# An antibody Fv against the helical face of a DUF6616 protein

The target was a DUF6616 family protein from an unclassified Methylobacterium, and the site was a surface built almost entirely from helices.

Target sequence: MSHYLIELYTAKPAWLALSQDEREHFLSAIDSAMPLLSKAGVEPMTFGRVDPSQRHPASHSFYAVWRCRDEAALEALVSGIAQSGWHDHFDTINACGEGVGLIDHLSQLGDLA

Starting Fv: VH: EVQLVQSGAEVKKPGASVKVSCKASGYSFSPLIMHWVRQAPGQGLEWMGRIFFPFDDTNYAQKFQGRVTMTRDTSISTAYMELSRLRSDDTAVYYCARINLDYWGQGTLVTVSS VL: QSVLTQPPSVSEAPRQRVTISCSGSSSNIGRLNIHWYQQLPGKAPKLLIYYANKRPAGVSDRFSGSKSGTSASLAISGLQSEDEADYYCAALDKNDGTVVFGGGTKLTVL

Predicted starting complex, target first:
């Protein structure tokens, strides 16, 4: 069963204070980790800017959507993001878990106590 | 600041094993990728292998395959390198270095002598 | 197995420019991430240049790097006595996380 990570994030003052060279150096570490994460079953699906004009918008500036082959891949991705120092630079909230189809999801909602 | 602090010098006899530790600074993050590099006296740098912390994935240089084991403990941001069946030509300073080898530990001298 | 070749030593007078070469024997150095390290006597190596031509914060602009085809170069301008050190190139293969070091080059300032 596929697992998913959805991130919403906004740059912190610490990121904004970095020079362009310092930003590139940090981002090079993420680039180095991606092939190893792919070996673990992590697939980057899509990334973008949050559109604040939609109803009920997130207050964060960006989003990321990741698909993971299994729970171990999801744990590797979450651990890798934390270990990169990402959270020192970006204020992030995560939603993650096992994916289900719409019908099963409606049952989850209906079964709430 | 990122700091990598390695365990102290070791003196070993041929045939023994050595395990060197490398702890990343606990205030910012654990290492993502840790490399181990050694340098024999008067010689150049020699890459031994690396471990990927998030998935516990390793890749060892062919020369050390079967003698080296790299492990990690993500809860204390620490990497370990164990080299077995030591011989005199394993005498070297052993370094850890993270990610793109951008930060290095202070080095650990391992002396193998009879 | 990749091999990186550096001259064993180079020397040049103070205030002049020196170039240290790093060439692959049979590998495609162009697909690899090339880094340069300075090692002062008794010290750990220090990152000097990453991705062939980028300097981390705190590294003087007297140091520059380039890559072409099967070779990479480190250039040091305005040579100073404190530049005397061993210099290593390294090729990082990000696809499998492997690293190969050059043999190192001892720089002597006159």
């Amino acid at each position: 069963m596929s697992h998913y990570l959805i991130e919403l994030y906004t740059a912190k003052p610490a990121w904004l204070a970095l020079s362009q060279d310092e930003r590139e150096h940090f981002l090079s570490a993420i680039d180095s980790a991606m092939p190893l994460l792919s070996k673990a079953g992590v697939e980057p699906m899509t990334f973008g800017r949050v559109d604040p004009s939609q109803r009920h918008p997130a207050s964060h500036s960006f989003y990321a959507v990741w698909r993971c082959r299994d729970e171990a891949a999801l744990e590797a991705l979450v651990s890798g993001i934390a270990q990169s120092g990402w959270h020192d630079h970006f204020d992030t909230i995560n939603a993650c878990g096992e994916g289900v189809g719409l019908i099963d999801h409606l049952s989850q909602l209906g079964d709430l106590a | 600041e990122v700091q990598l602090v390695q365990s102290g010098a070791e003196v070993k006899k041929p045939g023994a094993s050595v395990k060197v530790s490398c702890k990343a600074s606990g205030y910012s993050f654990s290492p993502l990728i840790m490399h181990w590099v050694r340098q024999a006296p008067g010689q150049g740098l020699e890459w031994m292998g690396r471990i990927f912390f998030p998935f516990d994935d390793t890749n060892y240089a062919q020369k050390f395959q079967g003698r080296v084991t790299m492990t990690r403990d993500t809860s204390i941001s620490t990497a370990y390198m164990e080299l077995s069946r030591l011989r005199s030509d394993d005498t070297a300073v052993y370094y850890c270095a993270r990610i793109n080898l951008d930060y290095w530990g202070q080095g650990t001298l391992v002396t193998v002598s009879s | 197995q990749s091999v990186l070749t550096q001259p064993p030593s180079v020397s040049e007078a103070p205030r002049q420019r020196v170039t240290i070469s790093c060439s692959g024997s049979s590998s495609n150095i162009g697909r690899l991430n090339i880094h340069w390290y300075q090692q002062l006597p008794g010290k750990a190596p220090k990152l000097l240049i990453y991705y062939a031509n980028k300097r981390p914060a705190g590294v003087s602009d007297r140091f520059s790097g380039s890559k072409s085809g099967t070779s990479a170069s480190l250039a040091i301008s305005g040579l100073q006595s404190e530049d005397e050190a061993d210099y290593y190139c390294a090729a990082l293969d990000k696809n499998d996380g492997t690293v190969v070091f050059g043999g190192g080059t001892k720089l002597t300032v006159l």

Nothing was measured in a laboratory: structures and outcomes alike were computed predictions. Binder residues carry H: or L: for the heavy or light chain, numbered sequentially along each, and target residues have no prefix.

In the starting model, the heavy-chain loops covered a largely nonpolar patch around Ala29, Ala33, Leu36, Ala76 and Gly80. The light chain met a more polar stretch from Asp21 to Asp31, and both chains touched His25. Each mutant was compared with the parent sequence, meaning the best design up to that point.

## The light chain and the edge of CDR-H1

The predicted interface of H:Ser28→Gly/L:Tyr50→Arg/L:Tyr51→Trp was far worse than that of the parent sequence. L:Tyr50 had lain against His25 and L:Tyr51 against the target's Ser28, both hydrogen-bonding to the helix backbone, whereas H:Ser28 only grazed Asp88. Losing the tyrosines was a plausible cause, but the mutant could not be placed reliably.

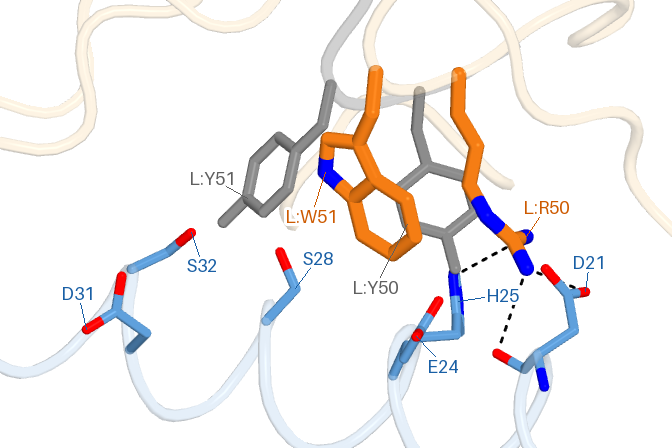
L:Tyr50→Arg/L:Tyr51→Trp near target His25, Ser28 and Asp31, with old side chains gray, new ones orange and target residues blue. Throughout, dashed lines are the polar contacts of just the one model drawn; a bond that most other predictions lack is treated as absent in the text.

L:Pro56→Leu/L:Gly97→Leu ranked higher for predicted binding and became the parent sequence. Neither original residue had made a steady contact. Now L:Leu56 rested on His25, as did H:Tyr103, and L:Leu97 brushed Ser32 and Leu36. Extra nonpolar cover around the histidine ring may have helped, though neither leucine was tested alone.

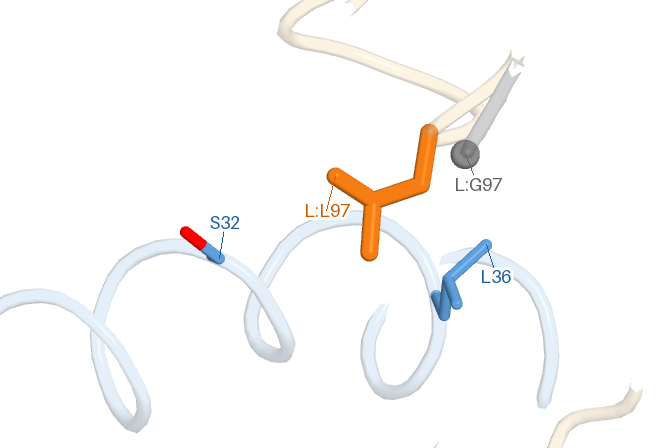
L:Gly97→Leu beside Ser32 and Leu36.

With H:Ser28→Asn/L:Leu56→Lys, the modelled hold on the target was far looser. In the parent sequence, H:Ser28 hydrogen-bonded to Asp88 and L:Leu56 covered His25. Disturbing either could have been costly, but no dependable pose emerged to distinguish them.

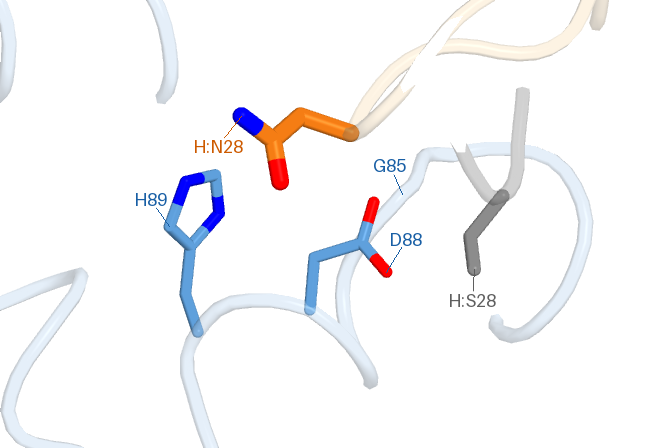
H:Ser28→Asn laid onto the parent's pose, near Gly85, Asp88 and His89.

For H:Ser28→Asn/L:Tyr50→Lys/L:Leu56→Ile/L:Asn95→Arg, the computed interface was much poorer than the parent's. Two residues bearing on His25 changed together, one from an aromatic ring to a flexible cation, and the serine bonded to Asp88 was again replaced. The arrangement was too uncertain to reveal new contacts.

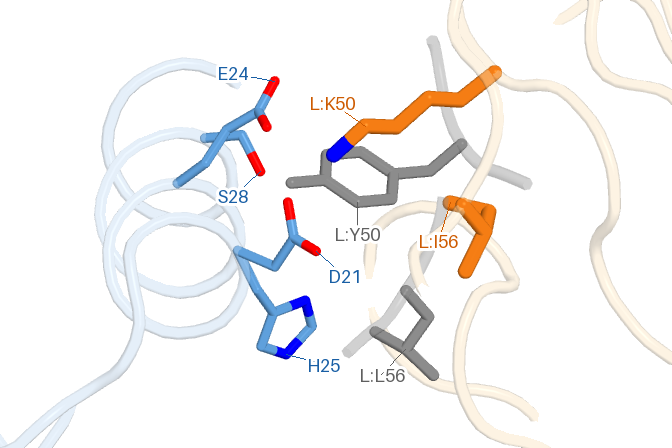
L:Tyr50→Lys/L:Leu56→Ile near target Asp21, Glu24, His25 and Ser28.

## The heavy-chain loops over the nonpolar patch

Against the parent sequence, H:Pro31→Ile/H:Ile33→Leu ranked higher for predicted binding, and both substitutions were carried forward. H:Ile31 made a backbone-to-backbone hydrogen bond with Gln83, where proline had had no steady contact. Replacing proline frees an amide and relaxes the backbone, which may have let the loop settle. H:Leu33 only skimmed Leu36, although isoleucine had packed against both Ala33 and Leu36.

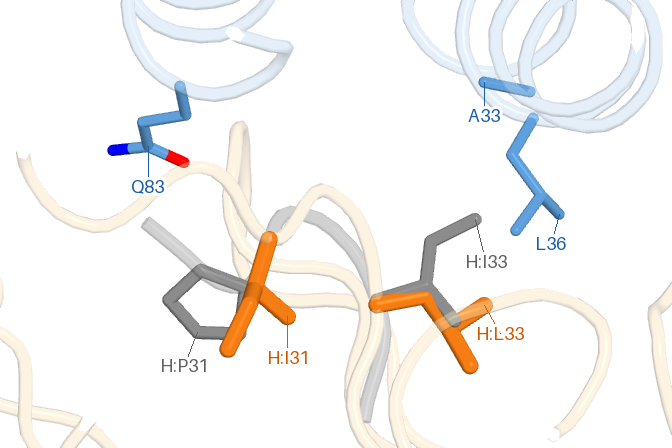
H:Pro31→Ile/H:Ile33→Leu with Ala33, Leu36 and Gln83.

The hold of H:Leu33→Ile/H:Pro54→Val/H:Ile99→Val was predicted to be far looser. H:Ile33 regained its old contacts, but H:Val54 kept Ala76 while losing Gly80, and H:Val99 met Ala29 instead of Ser32 and Ala33. Proline's compact ring probably suited the flat spot that glycine leaves on a helix, and valine at H:99 may have been too short.

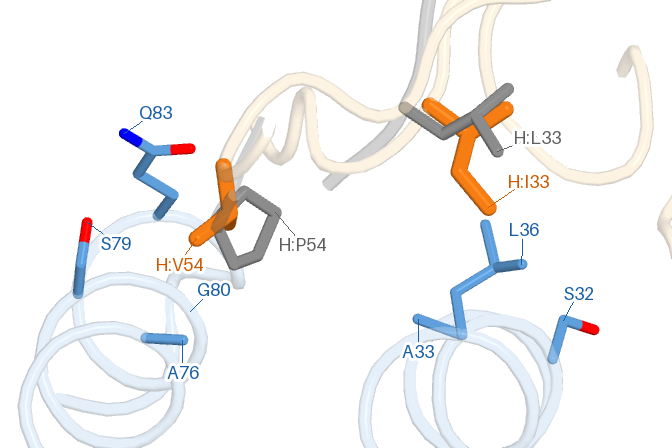
H:Leu33→Ile/H:Pro54→Val with Ala33, Leu36, Ala76 and Gly80.

The modelled interface of H:Ile99→Thr/L:Asn95→Glu was worse than the parent's. Like valine, threonine touched Ala29 in place of Ser32 and Ala33, while L:95 stayed in glancing contact with Pro35 and Leu36. That pointed to the smaller, more polar residue at H:99 as the likelier cause.

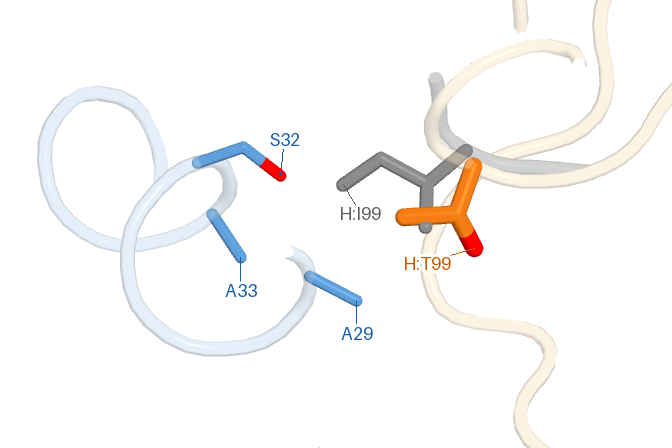
H:Ile99→Thr beside Ala29, Ser32 and Ala33.

H:Phe55→Thr/H:Asn100→Ile/L:Val99→Ala ranked above the parent sequence for predicted binding and replaced it. The contacts did not explain the gain. H:Thr55 gave up most of the phenylalanine's packing on Leu36, Ala40 and Ala76, while H:Ile100 exchanged a hydrogen bond to Ser32 for faint contacts with His25, Ala29 and Ser32. L:99 had no steady contact in either form.

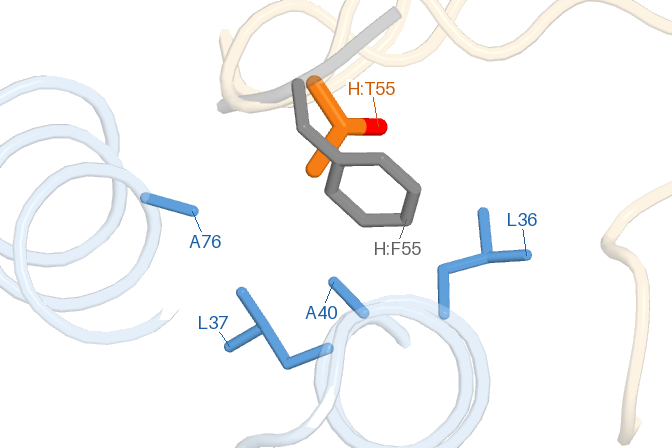
H:Phe55→Thr near Leu36, Leu37, Ala40 and Ala76.

## His25 and the surrounding loops

H:Asp102→Ser/L:Leu56→Tyr was expected to hold the target much more loosely than its parent. Aspartate had both hydrogen-bonded to His25 and packed against it, whereas serine scarcely reached it. L:Tyr56 stayed on the histidine, but H:Tyr103 came away, suggesting that the cluster around this ring had weakened.

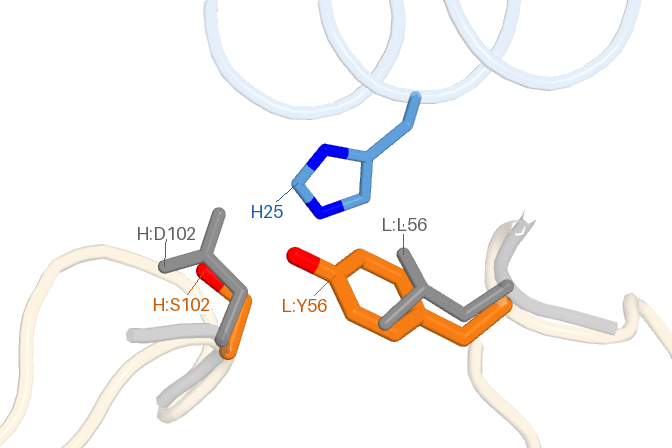
H:Asp102→Ser/L:Leu56→Tyr around His25.

For H:Phe53→Pro/H:Pro54→Met/H:Asp57→Thr/H:Ile99→Gly, the predicted interface was far worse. The substitutions removed the carboxylate paired with Lys39, the proline over Ala76 and Gly80, and the side chain on Ala33. With no trustworthy pose, the damage could not be divided among them.

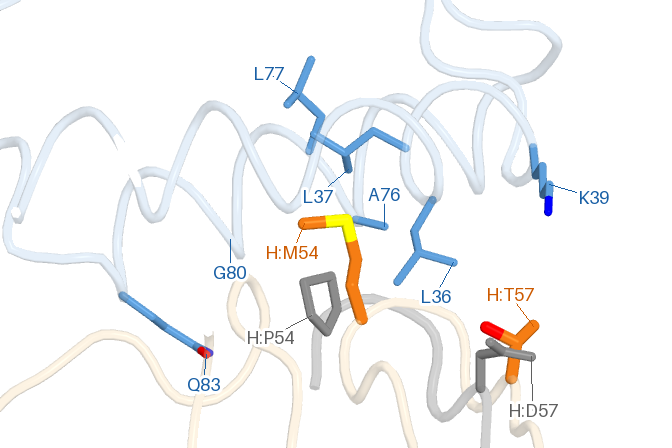
H:Pro54→Met/H:Asp57→Thr near Leu36, Lys39, Ala76 and Gly80.

H:Phe29→Ser/H:Ser30→Thr/H:Met34→Ala/L:Asn95→Glu ranked higher for computed binding and became the parent sequence. H:Ser30 had only brushed Gln83, Ser84 and Gly85; threonine packed against Gln83 and hydrogen-bonded to its backbone, perhaps helped by the added methyl. Elsewhere, L:Ala57 gained contact with Glu22. H:29 and H:34 made no steady contacts before or after, and L:95 remained marginal, so threonine was the most visible explanation, though an unproven one.

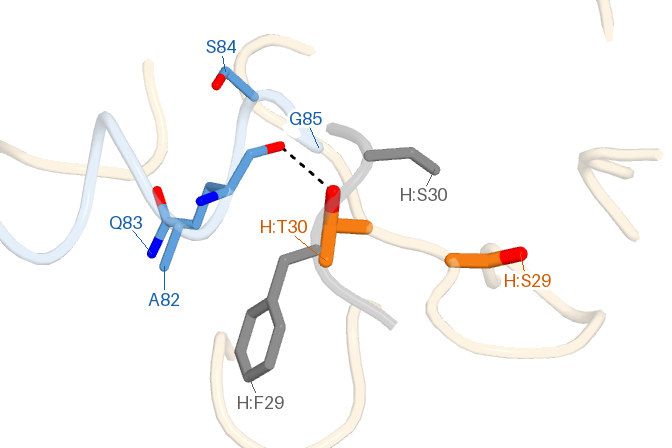
H:Phe29→Ser/H:Ser30→Thr beside Ala82, Gln83, Ser84 and Gly85.

The predicted hold of H:Ile100→Leu/L:Glu95→Asp was about as firm as that of the parent sequence, which was retained. Leucine kept the packing that isoleucine by then made on Ala29 and added the target's Ser28. The shorter acid still grazed Pro35 and Leu36. Both positions appeared to tolerate a close chemical relative.

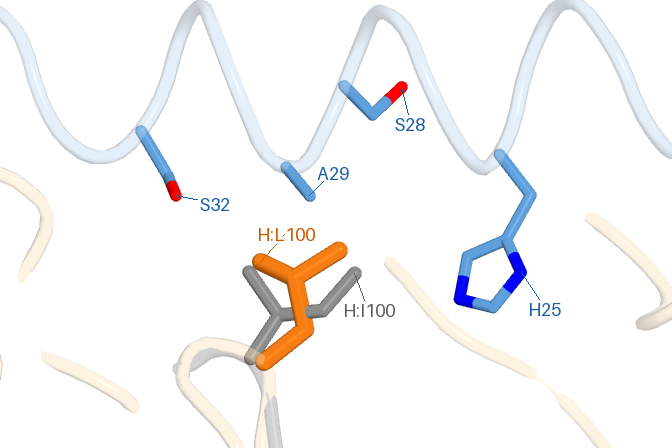
H:Ile100→Leu with target His25, Ser28, Ala29 and Ser32.

The computed interface of H:Asp102→Asn/L:Asp96→Trp was much worse than the parent's. Asparagine preserved both the hydrogen bond and the packing with His25, yet H:Ile99, H:Ile100 and H:Tyr103 lost contacts with Ala33, Ala29 and His25, respectively. The charge at H:102 may therefore have mattered. Alternatively, the bulky L:Trp96, which leaned on Lys39 where aspartate had skimmed Leu36, may have shifted the fit.

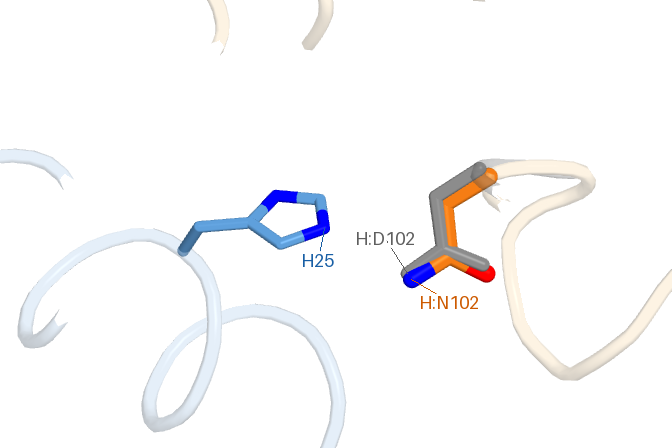
H:Asp102→Asn beside His25.

H:Pro54→Ala/H:Asp102→Val ranked far below the parent sequence for predicted binding. Alanine lacked the ring that had covered Ala76 and Gly80, and valine's side chain could not hydrogen-bond to His25. Either loss might have been enough, but the mutant had no reliable placement to inspect.

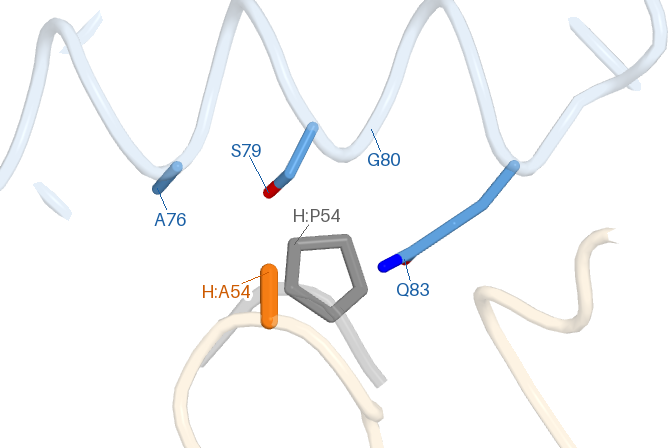
H:Pro54→Ala laid onto the parent's pose, near Ala76, Ser79, Gly80 and Gln83.

With H:Leu32→Tyr/L:Tyr51→Phe/L:Leu56→Met, the modelled hold was neither clearly firmer nor looser, and the parent sequence stayed. H:Tyr32 kept leucine's contacts with Gly80, Gln83 and Ser84 and reached Ala33, which H:Ile99 lost. L:Phe51 still lay on the target's Ser28 without the hydrogen bond, and L:Met56 still covered His25. Preserved packing seemed sufficient, although gains and losses could have cancelled.

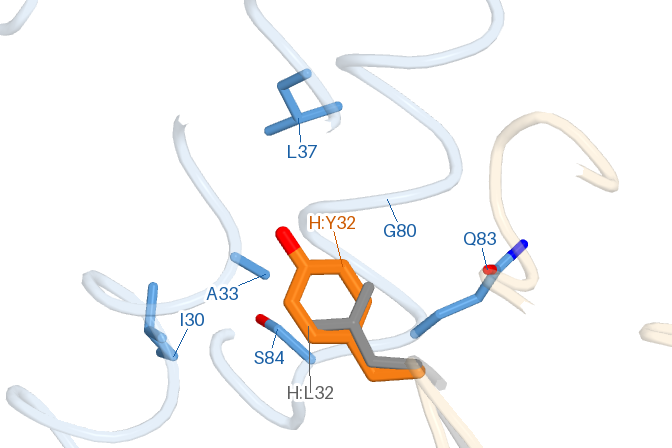
H:Leu32→Tyr among Ala33, Gly80, Gln83 and Ser84.

## The interface as a whole

The best design was the mutant that introduced H:Phe29→Ser/H:Ser30→Thr/H:Met34→Ala/L:Asn95→Glu. It inherited L:Pro56→Leu/L:Gly97→Leu, H:Pro31→Ile/H:Ile33→Leu and H:Phe55→Thr/H:Asn100→Ile/L:Val99→Ala. Its interface was confidently modelled, and it ranked far above the starting Fv for predicted binding.

Final Fv: VH: EVQLVQSGAEVKKPGASVKVSCKASGYSSTILLAHWVRQAPGQGLEWMGRIFFPTDDTNYAQKFQGRVTMTRDTSISTAYMELSRLRSDDTAVYYCARIILDYWGQGTLVTVSS VL: QSVLTQPPSVSEAPRQRVTISCSGSSSNIGRLNIHWYQQLPGKAPKLLIYYANKRLAGVSDRFSGSKSGTSASLAISGLQSEDEADYYCAALDKEDLTAVFGGGTKLTVL

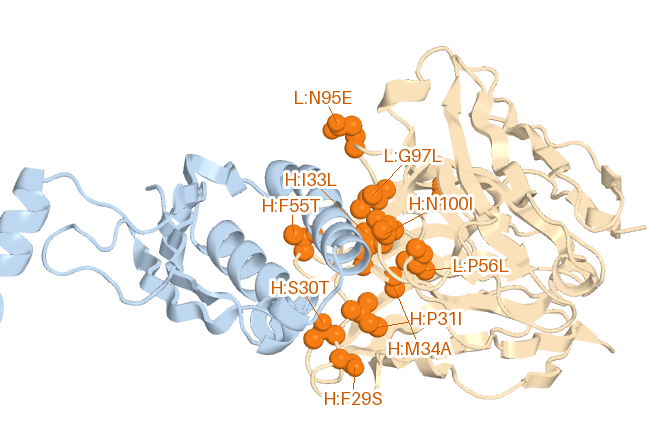
The final complex, with the target pale blue, the binder pale orange and side chains that differ from the start as orange spheres.

The predictions favored a binder that surrounded His25, with aspartate at H:102, tyrosines at L:50 and H:103, and leucine or perhaps methionine at L:56. Nearby, an aromatic ring at L:51 lay on the target's Ser28. The nonpolar patch suited hydrophobic side chains: H:Ile99 on Ala29 and Ala33, isoleucine or leucine at H:100, H:Phe52 and L:Leu97 on Leu36, and H:Pro54 over Ala76 and Gly80. At Gln83, the favored arrangement combined a hydrogen-bonding H:Thr30 with leucine or tyrosine at H:32. Salt bridges from H:Asp57 to Lys39 and L:Lys54 to Glu24 flanked the site, although their worth was never isolated.

The predictions disfavored mutants that shortened H:Ile99, replaced H:Pro54, H:Asp102 or H:Ser28, or put a positive charge at L:50 or L:56 beside His25. Each of those substitutions came with others, so these cautions rested on recurring patterns rather than single-residue tests.